Designing a minibinder against a Planctomycetaceae protein

A leucine on one of the target's strands, a nonpolar side chain among polar neighbors, is the landmark of this site. The target is a carboxypeptidase regulatory-like domain-containing protein from Planctomycetaceae, possibly just one domain of it.

Target sequence: MKLPHCFSTSILAGCLLLLSGCGGVSDAPTLVVVKGKVTLDGQPLETGNVLFVPIDGKGRADAGPVVKGEYELKCTAGEKRVEITSQVEADKPAADGLPDYKSRIPAKYNRATTLTATVKSSAENTIDFAVTSK

Starting minibinder, 78 residues: QEIFDVEDEDEAEEIFEELQNKIINSKDFHMMPNYDDPEFSIVVDGERYIIRFSKDMRKEYKKFVRRMRYFIKLLKER

The two are predicted to dock like this:
């Protein structure tokens, strides 16, 4: 019963979402601010990304950009595994004419990361990371 | 978190289109490509999607990543 002109049934299902209006808000996790500095080989990481993933694999993953050695993101509280990446556009495009990229940071800081963070629910979180190009 | 395994180009294109739709309808997204293994990660509104390409599809993986970056660039310019 999802006929275009007979919205009574879809109003029942759809109105629950529309009527509540705040379903996402009422069910949304509490997010806290985390900020800090990221260095590559002792120097501020000019551009990049930081990803916070719950260590237990349950809940949201949250990310934010690194700009001029600093990052800020919002995430849930708890223990996080932290991935850091940075890529720059290569000088020449790829063979298909699209921009190509190369990584500045080894994969050991993304898929095999040992970086962690503890995010506190009721405090401002300042957490720094130092990575190497090695 | 959702994991997609890709074994051919048709699967890659289907997943690419699905990710495009998720990104267009999102409030927030962040791309985290891996260049050592053909594994792509993106976070869309807090949900992490991991796309794992077969190791013999490295060229297709790199193209997927370039296409996704270009799509995101165009989206942000609008």

Every structure and outcome here is computed by evaluating modelled interfaces, and none is measured.

At the start, binder M32 lies against that leucine, target L51. Nearby, binder R48 pairs with target E83, while the binder's second helix reaches toward target residues 94 to 101. Each round mutates the working design, meaning the best binder so far.

Round 1 changes N to D at position 34 and G to E at position 46, both in loops. N34 only grazes target A107, N110 and R111, while G46 shares a backbone hydrogen bond with target A61. The variant's predicted affinity is lower than the working design's, and it is dropped. E46 rests on target R60 without that bond, and binder D36 loses its hydrogen bond to target A107. The loop may need glycine's flexibility, though neither mutation is tested alone.

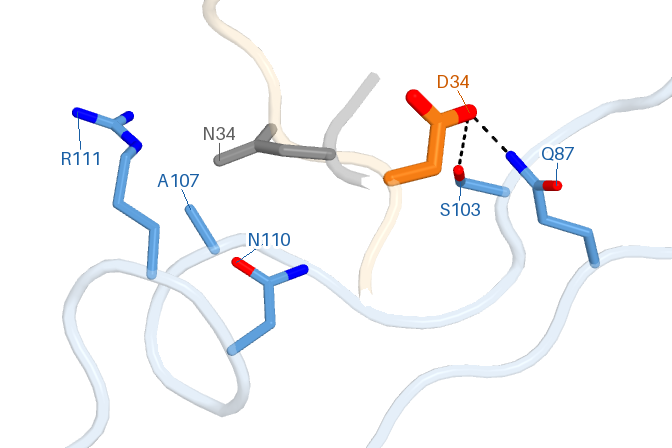
N to D at position 34, with the old side chain gray, the new one orange, and target Q87, S103, A107, N110 and R111 blue. Dashes in these pictures mark polar contacts in a single prediction; some don't hold up in repeat predictions, and the text doesn't count them.

Round 2 changes R to K at position 48, K to E at position 63 and R to K at position 69. On the fourth strand, R48 forms a salt bridge with target E83. On the second helix, K63 brushes target D96, and R69 hydrogen-bonds to target Q87 and lies against target Y101. Carrying these mutations, the binder forms a weaker predicted interaction, so they are discarded. K48 keeps the bridge, but K69 loses the hydrogen bond. Lysine's shorter reach may contribute, although the effects cannot be separated.

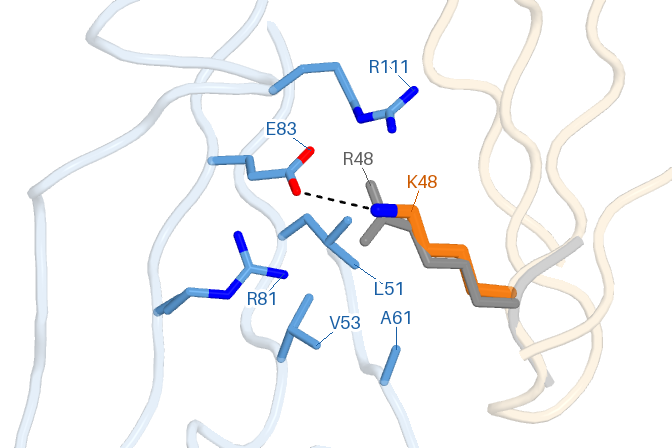
R to K at position 48, with target residues including L51, R81 and E83.

Round 3 changes D to N at position 5, a first-strand residue with no lasting target contact. Owing to this mutation, the modelled complex strengthens, and the variant becomes the working design. N5 also stays off the target, but binder M32 gains contact with target V50, and binder R48 with target V53. Removing a negative charge may help indirectly, since no contact at position 5 explains the gain.

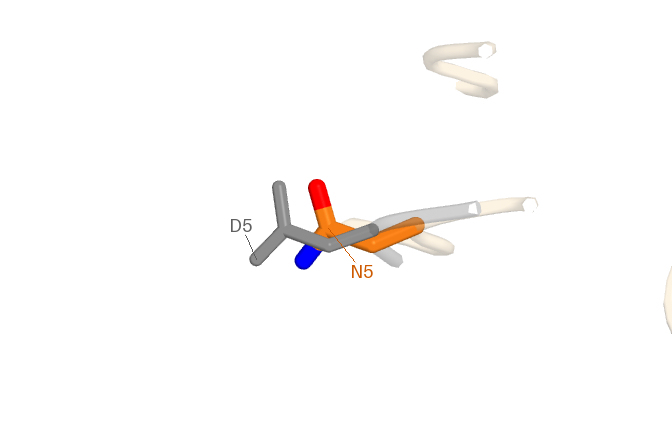
D to N at position 5, with no target residue close enough to draw.

Round 4 changes I to T at position 3, H to Y at position 30 and F to L at position 40, all on strands. Only H30 engages the target, hydrogen-bonding to its N49 and covering its N49, A63, G64 and P65. The predicted binding verdict is favorable, and all three are carried forward. Y30 covers the same patch without the hydrogen bond, and the binder shifts. The backbone of binder M31 now bonds to target N49, binder M32 reaches target T85 and binder N34 meets target R111, while some other contacts lapse. A larger ring plausibly suits this patch of small residues, but tyrosine cannot take sole credit.

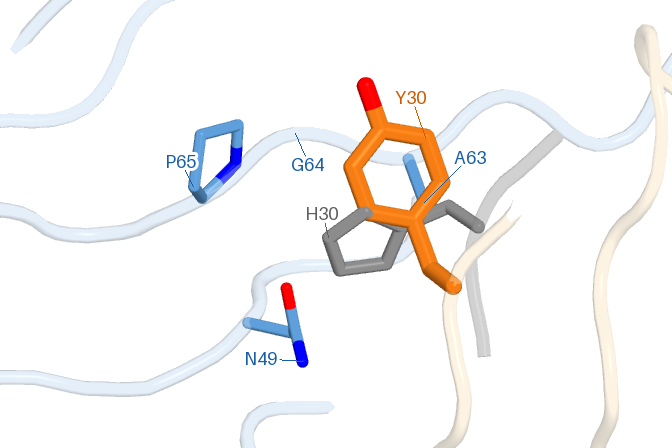
H to Y at position 30, with target N49, A63, G64 and P65.

Round 5 changes D to S at position 37, in a loop, and E to D at position 39, on the third strand. Both old residues form salt bridges with target R111. According to the prediction, the variant binds better, and it becomes the working design. S37 hydrogen-bonds to that arginine, D39 hardly reaches it, and the backbone of binder Y35 gains hydrogen bonds to target N110 and R111. Giving up the bridges may let the loop settle into a better fit, as exposed charge pairs often contribute little in water.

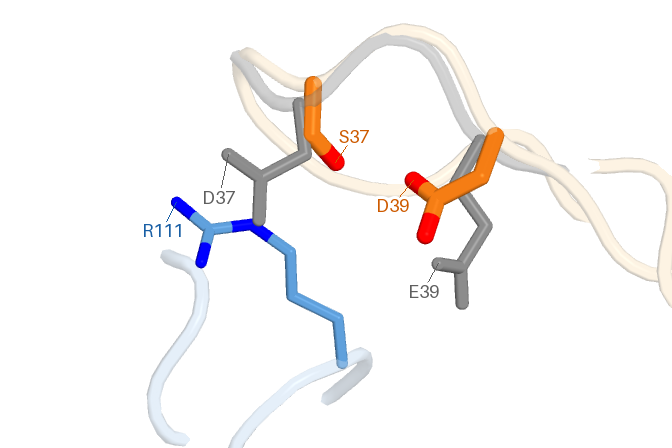
D to S at position 37 and E to D at position 39, with target R111.

Round 6 changes M to L at position 31, whose backbone, on the second strand, hydrogen-bonds to target N49. Predicted affinity is similar, so methionine stays. L31 makes the same bond, which suggests that the backbone does the work here.

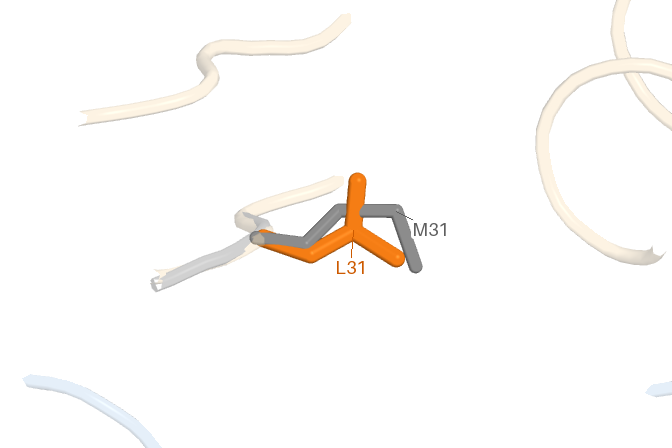
M to L at position 31, with no target residue near enough to show.

Round 7 changes R to K at position 48 alone. The arginine lies against target L51 and pairs with target E83. Carrying lysine, the binder forms a weaker predicted interaction, and arginine is retained. K48 keeps both contacts, but despite some gains elsewhere, binder M32 loses target V50 and binder Y35 loses its bond to target R111. Charge alone seems insufficient, and arginine's broad, flat tip may seat the binder better.

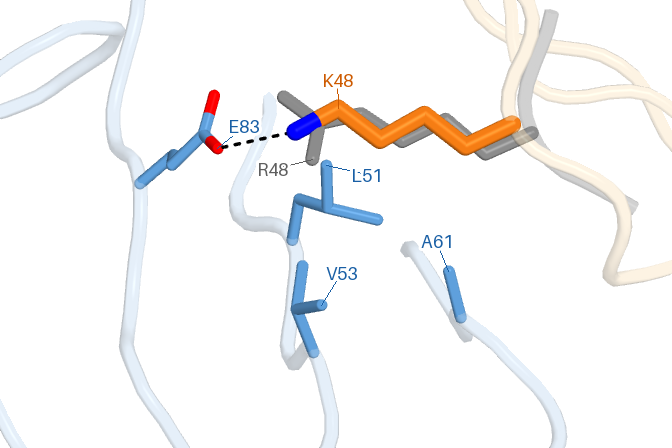
R to K at position 48, with target L51, V53, A61 and E83.

Round 8 changes R to E at position 69, where the arginine bonds to target Q87 and leans on target Y101. Owing to this mutation, the modelled complex weakens greatly, and the variant is dropped. E69 keeps both contacts, but binder Y30 loses target N49 and binder M32 loses target V50, among other rearrangements. A negative charge may be unwelcome near the target loop bearing D96 and D100, though the local contacts do not explain so large a loss.

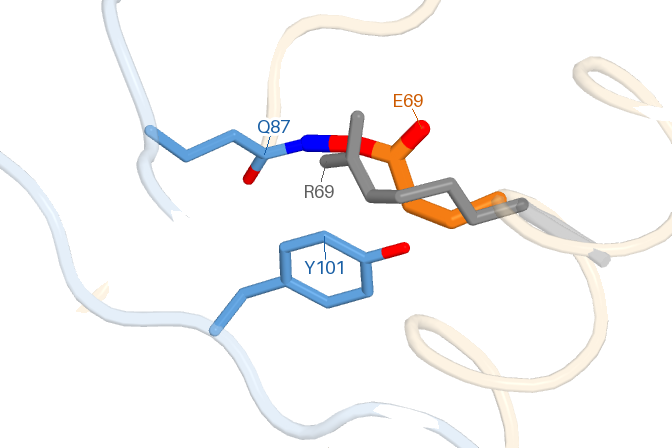
R to E at position 69, with target Q87 and Y101.

Round 9 changes E to K at position 7, a loop residue that does not engage the target. The predicted verdict is neutral, and the working design stands. K7 finds no partner either, which probably explains why this charge reversal is tolerated.

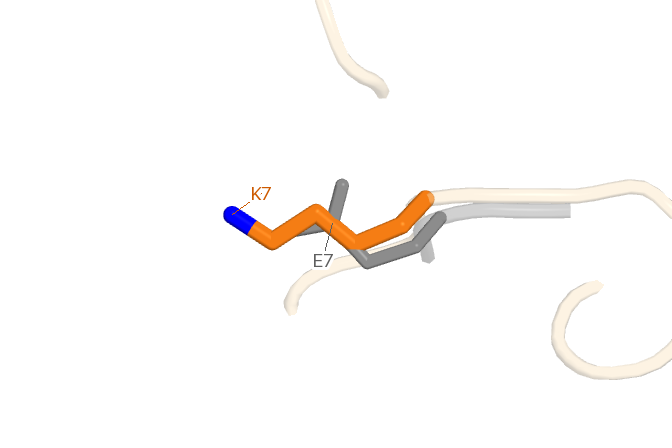
E to K at position 7, with no target residue within drawing range.

Round 10 changes N to E at position 21, on the first helix and off the interface. According to the prediction, the variant binds much like the working design, and it is not adopted. E21 makes no stable target contact, so its charge presumably faces water.

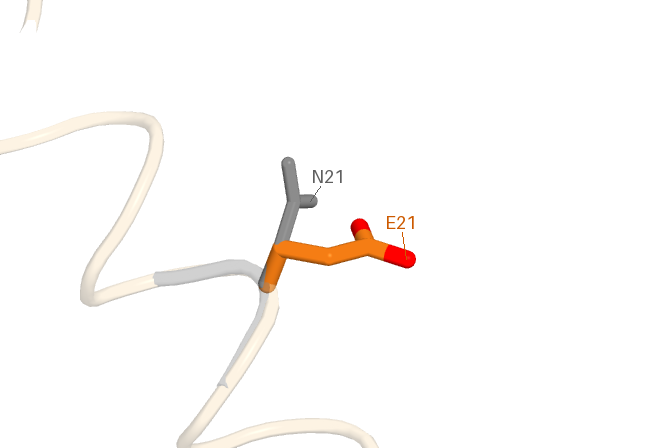
N to E at position 21, with the old binder laid onto the new pose and no target residue close enough to draw.

Round 11 changes P to A at position 33, D to E at position 39 and R to K at position 48. P33 rests on target Q87, D39 grazes target R111, and R48 contacts target L51 and E83. Predicted affinity is lower, and none is kept. A33 only skims the target, E39 lies against target R111, and K48 retains both partners. Binder N34 and Y35 trade contacts. Lysine could account for the loss, given round 7, but removing proline's rigidity may also matter.

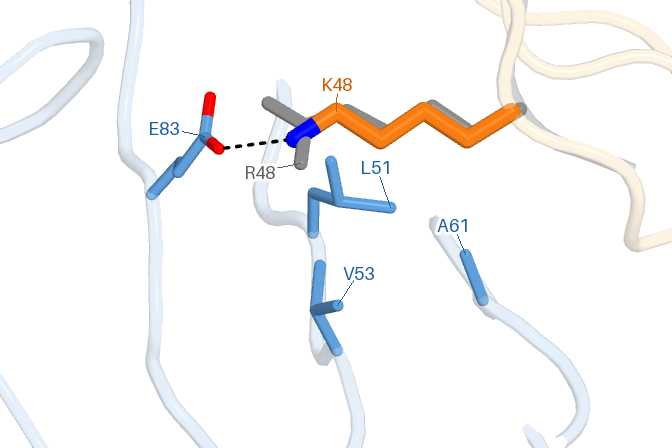
R to K at position 48, shown with target L51, V53, A61 and E83.

Round 12 changes I to V at position 15 and E to F at position 18, first-helix residues without lasting target contacts. Carrying both, the binder forms a predicted interaction that roughly matches that of the working design, which stays. Neither new side chain engages the target, so the added ring probably has nothing there to bury against.

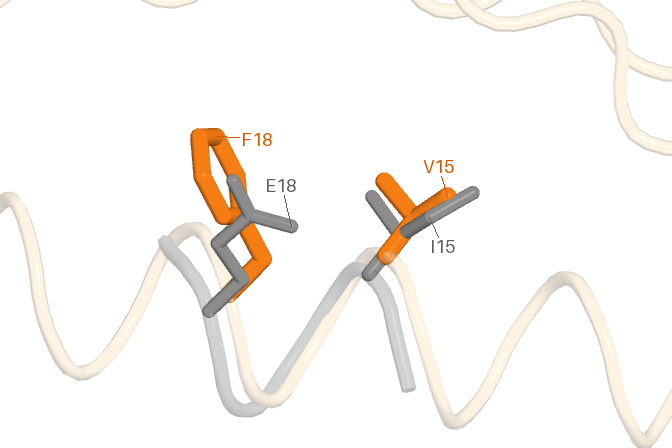
I to V at position 15 and E to F at position 18, with no target residue near enough to show.

Round 13 changes N to Q at position 25, also on the first helix and clear of the target. With this mutation, the modelled complex holds about as before, and asparagine stays. The longer amide still makes no regular target contact, the likely reason it matters so little.

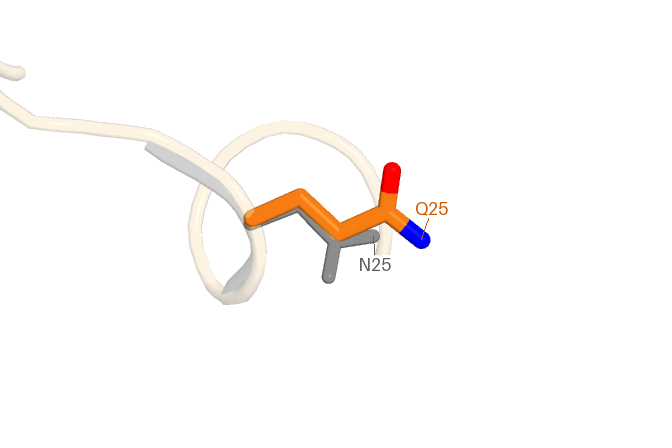
N to Q at position 25, with no target residue within drawing range.

Round 14 changes M to S at position 32, where the second-strand methionine nestles among target N49, V50, L51 and T85. The predicted verdict is strongly unfavorable, and methionine is retained. S32 hydrogen-bonds to target N110 instead, and the binder shifts. Its Y30 leaves target G64 and P65, and its M31 loses the bond to target N49. A small polar side chain apparently cannot replace this nonpolar anchor, even with new polar contacts elsewhere.

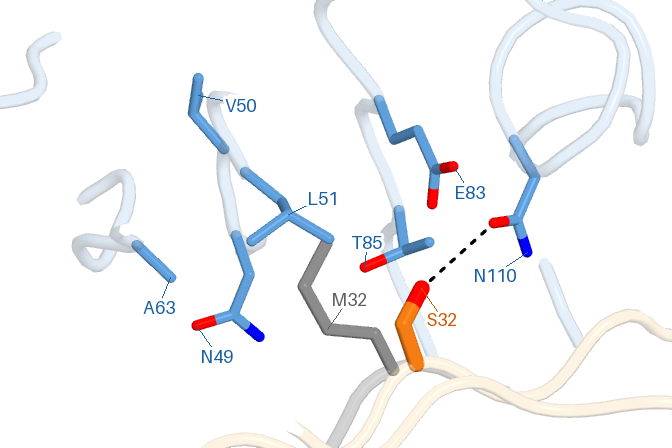
M to S at position 32, with target residues including N49, V50, L51, T85 and N110.

Round 15 changes R to E at position 67, a second-helix residue that just brushes target L98. According to the prediction, the variant binds about as well as the working design, which is unchanged. E67 sits near the like charge of target D96, but this peripheral position may leave room for water to screen the repulsion.

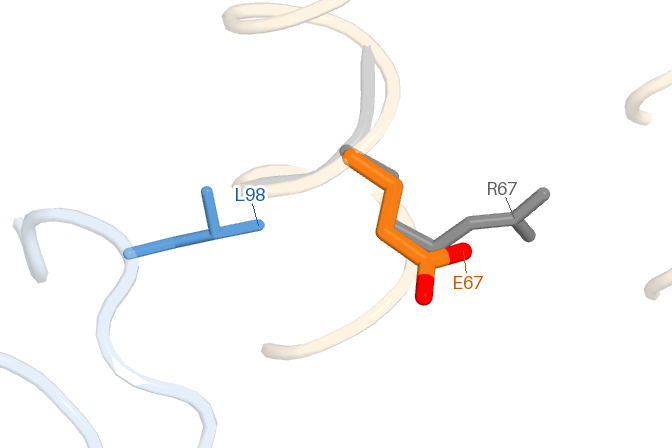
R to E at position 67, with target L98.

Round 16 changes E to F at position 18, S to A at position 26 and R to K at position 48. E18 and the loop residue S26 lie off the interface, while R48 contacts target L51 and E83. Predicted affinity is far lower, and the variant is discarded. F18 and A26 stay off the target and K48 keeps its partners, but binder M32 loses target V50 and binder Y35 loses its bond to target N110. Lysine probably contributes, yet the contacts do not explain why the loss exceeds that of round 7.

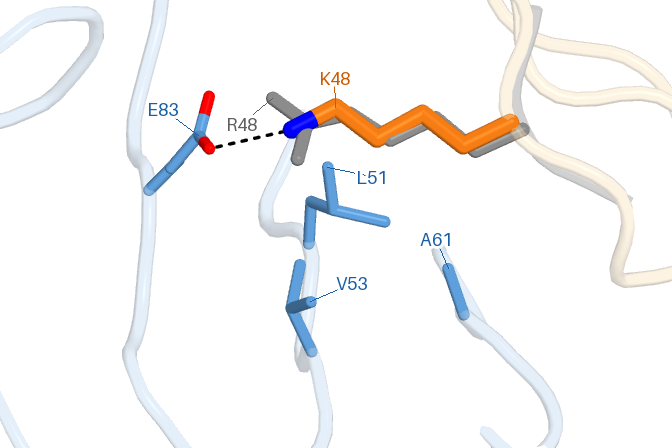
R to K at position 48, alongside target L51, V53, A61 and E83.

Round 17 changes E to F at position 18 and V to I at position 44, the latter on the third strand. Neither old residue holds a target contact. Carrying the pair, the binder forms a predicted interaction about equal to the working design's, and neither is adopted. The new residues also stay off the target, which suggests, along with round 12, that phenylalanine at 18 has little effect of its own.

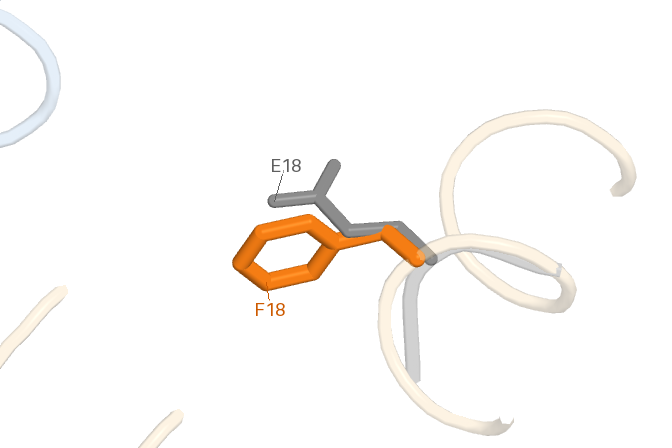
E to F at position 18, with no target residue close enough to draw.

The best design overall is the one from round 5, predicted to bind far better than the start through a confidently modelled interface. It carries I to T at position 3, D to N at position 5, H to Y at position 30, D to S at position 37, E to D at position 39 and F to L at position 40.

Final sequence: QETFNVEDEDEAEEIFEELQNKIINSKDFYMMPNYDSPDLSIVVDGERYIIRFSKDMRKEYKKFVRRMRYFIKLLKER

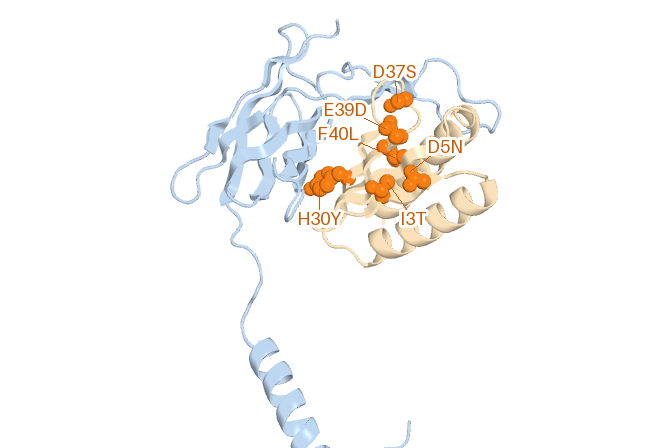
The whole final complex, with the target pale blue, the binder pale orange and the side chains that differ from the start as orange spheres.

The predictions favor a binder whose second strand lays a long nonpolar side chain, M32, on the patch around target L51. Beside it, the ring of binder Y30 covers target A63 to P65, and position 31 offers its backbone to target N49 with either methionine or leucine. Near target R111, they favor binder S37 and D39 together, with backbone bonds from binder Y35, over the original salt bridges. Arginine is preferred at binder position 48, facing target E83, and at 69, facing target Q87 and Y101. Binder G46 and P33 seem worth keeping, though each is changed only alongside other mutations, and binder R66 and Y70 contact the loop around target L98 but remain untested.

The changes to avoid, by these predictions, are serine at 32, glutamate at 69 and even the conservative lysine at 48. Positions away from the interface mostly tolerate the substitutions tried, while position 5 favors a neutral amide over an acid.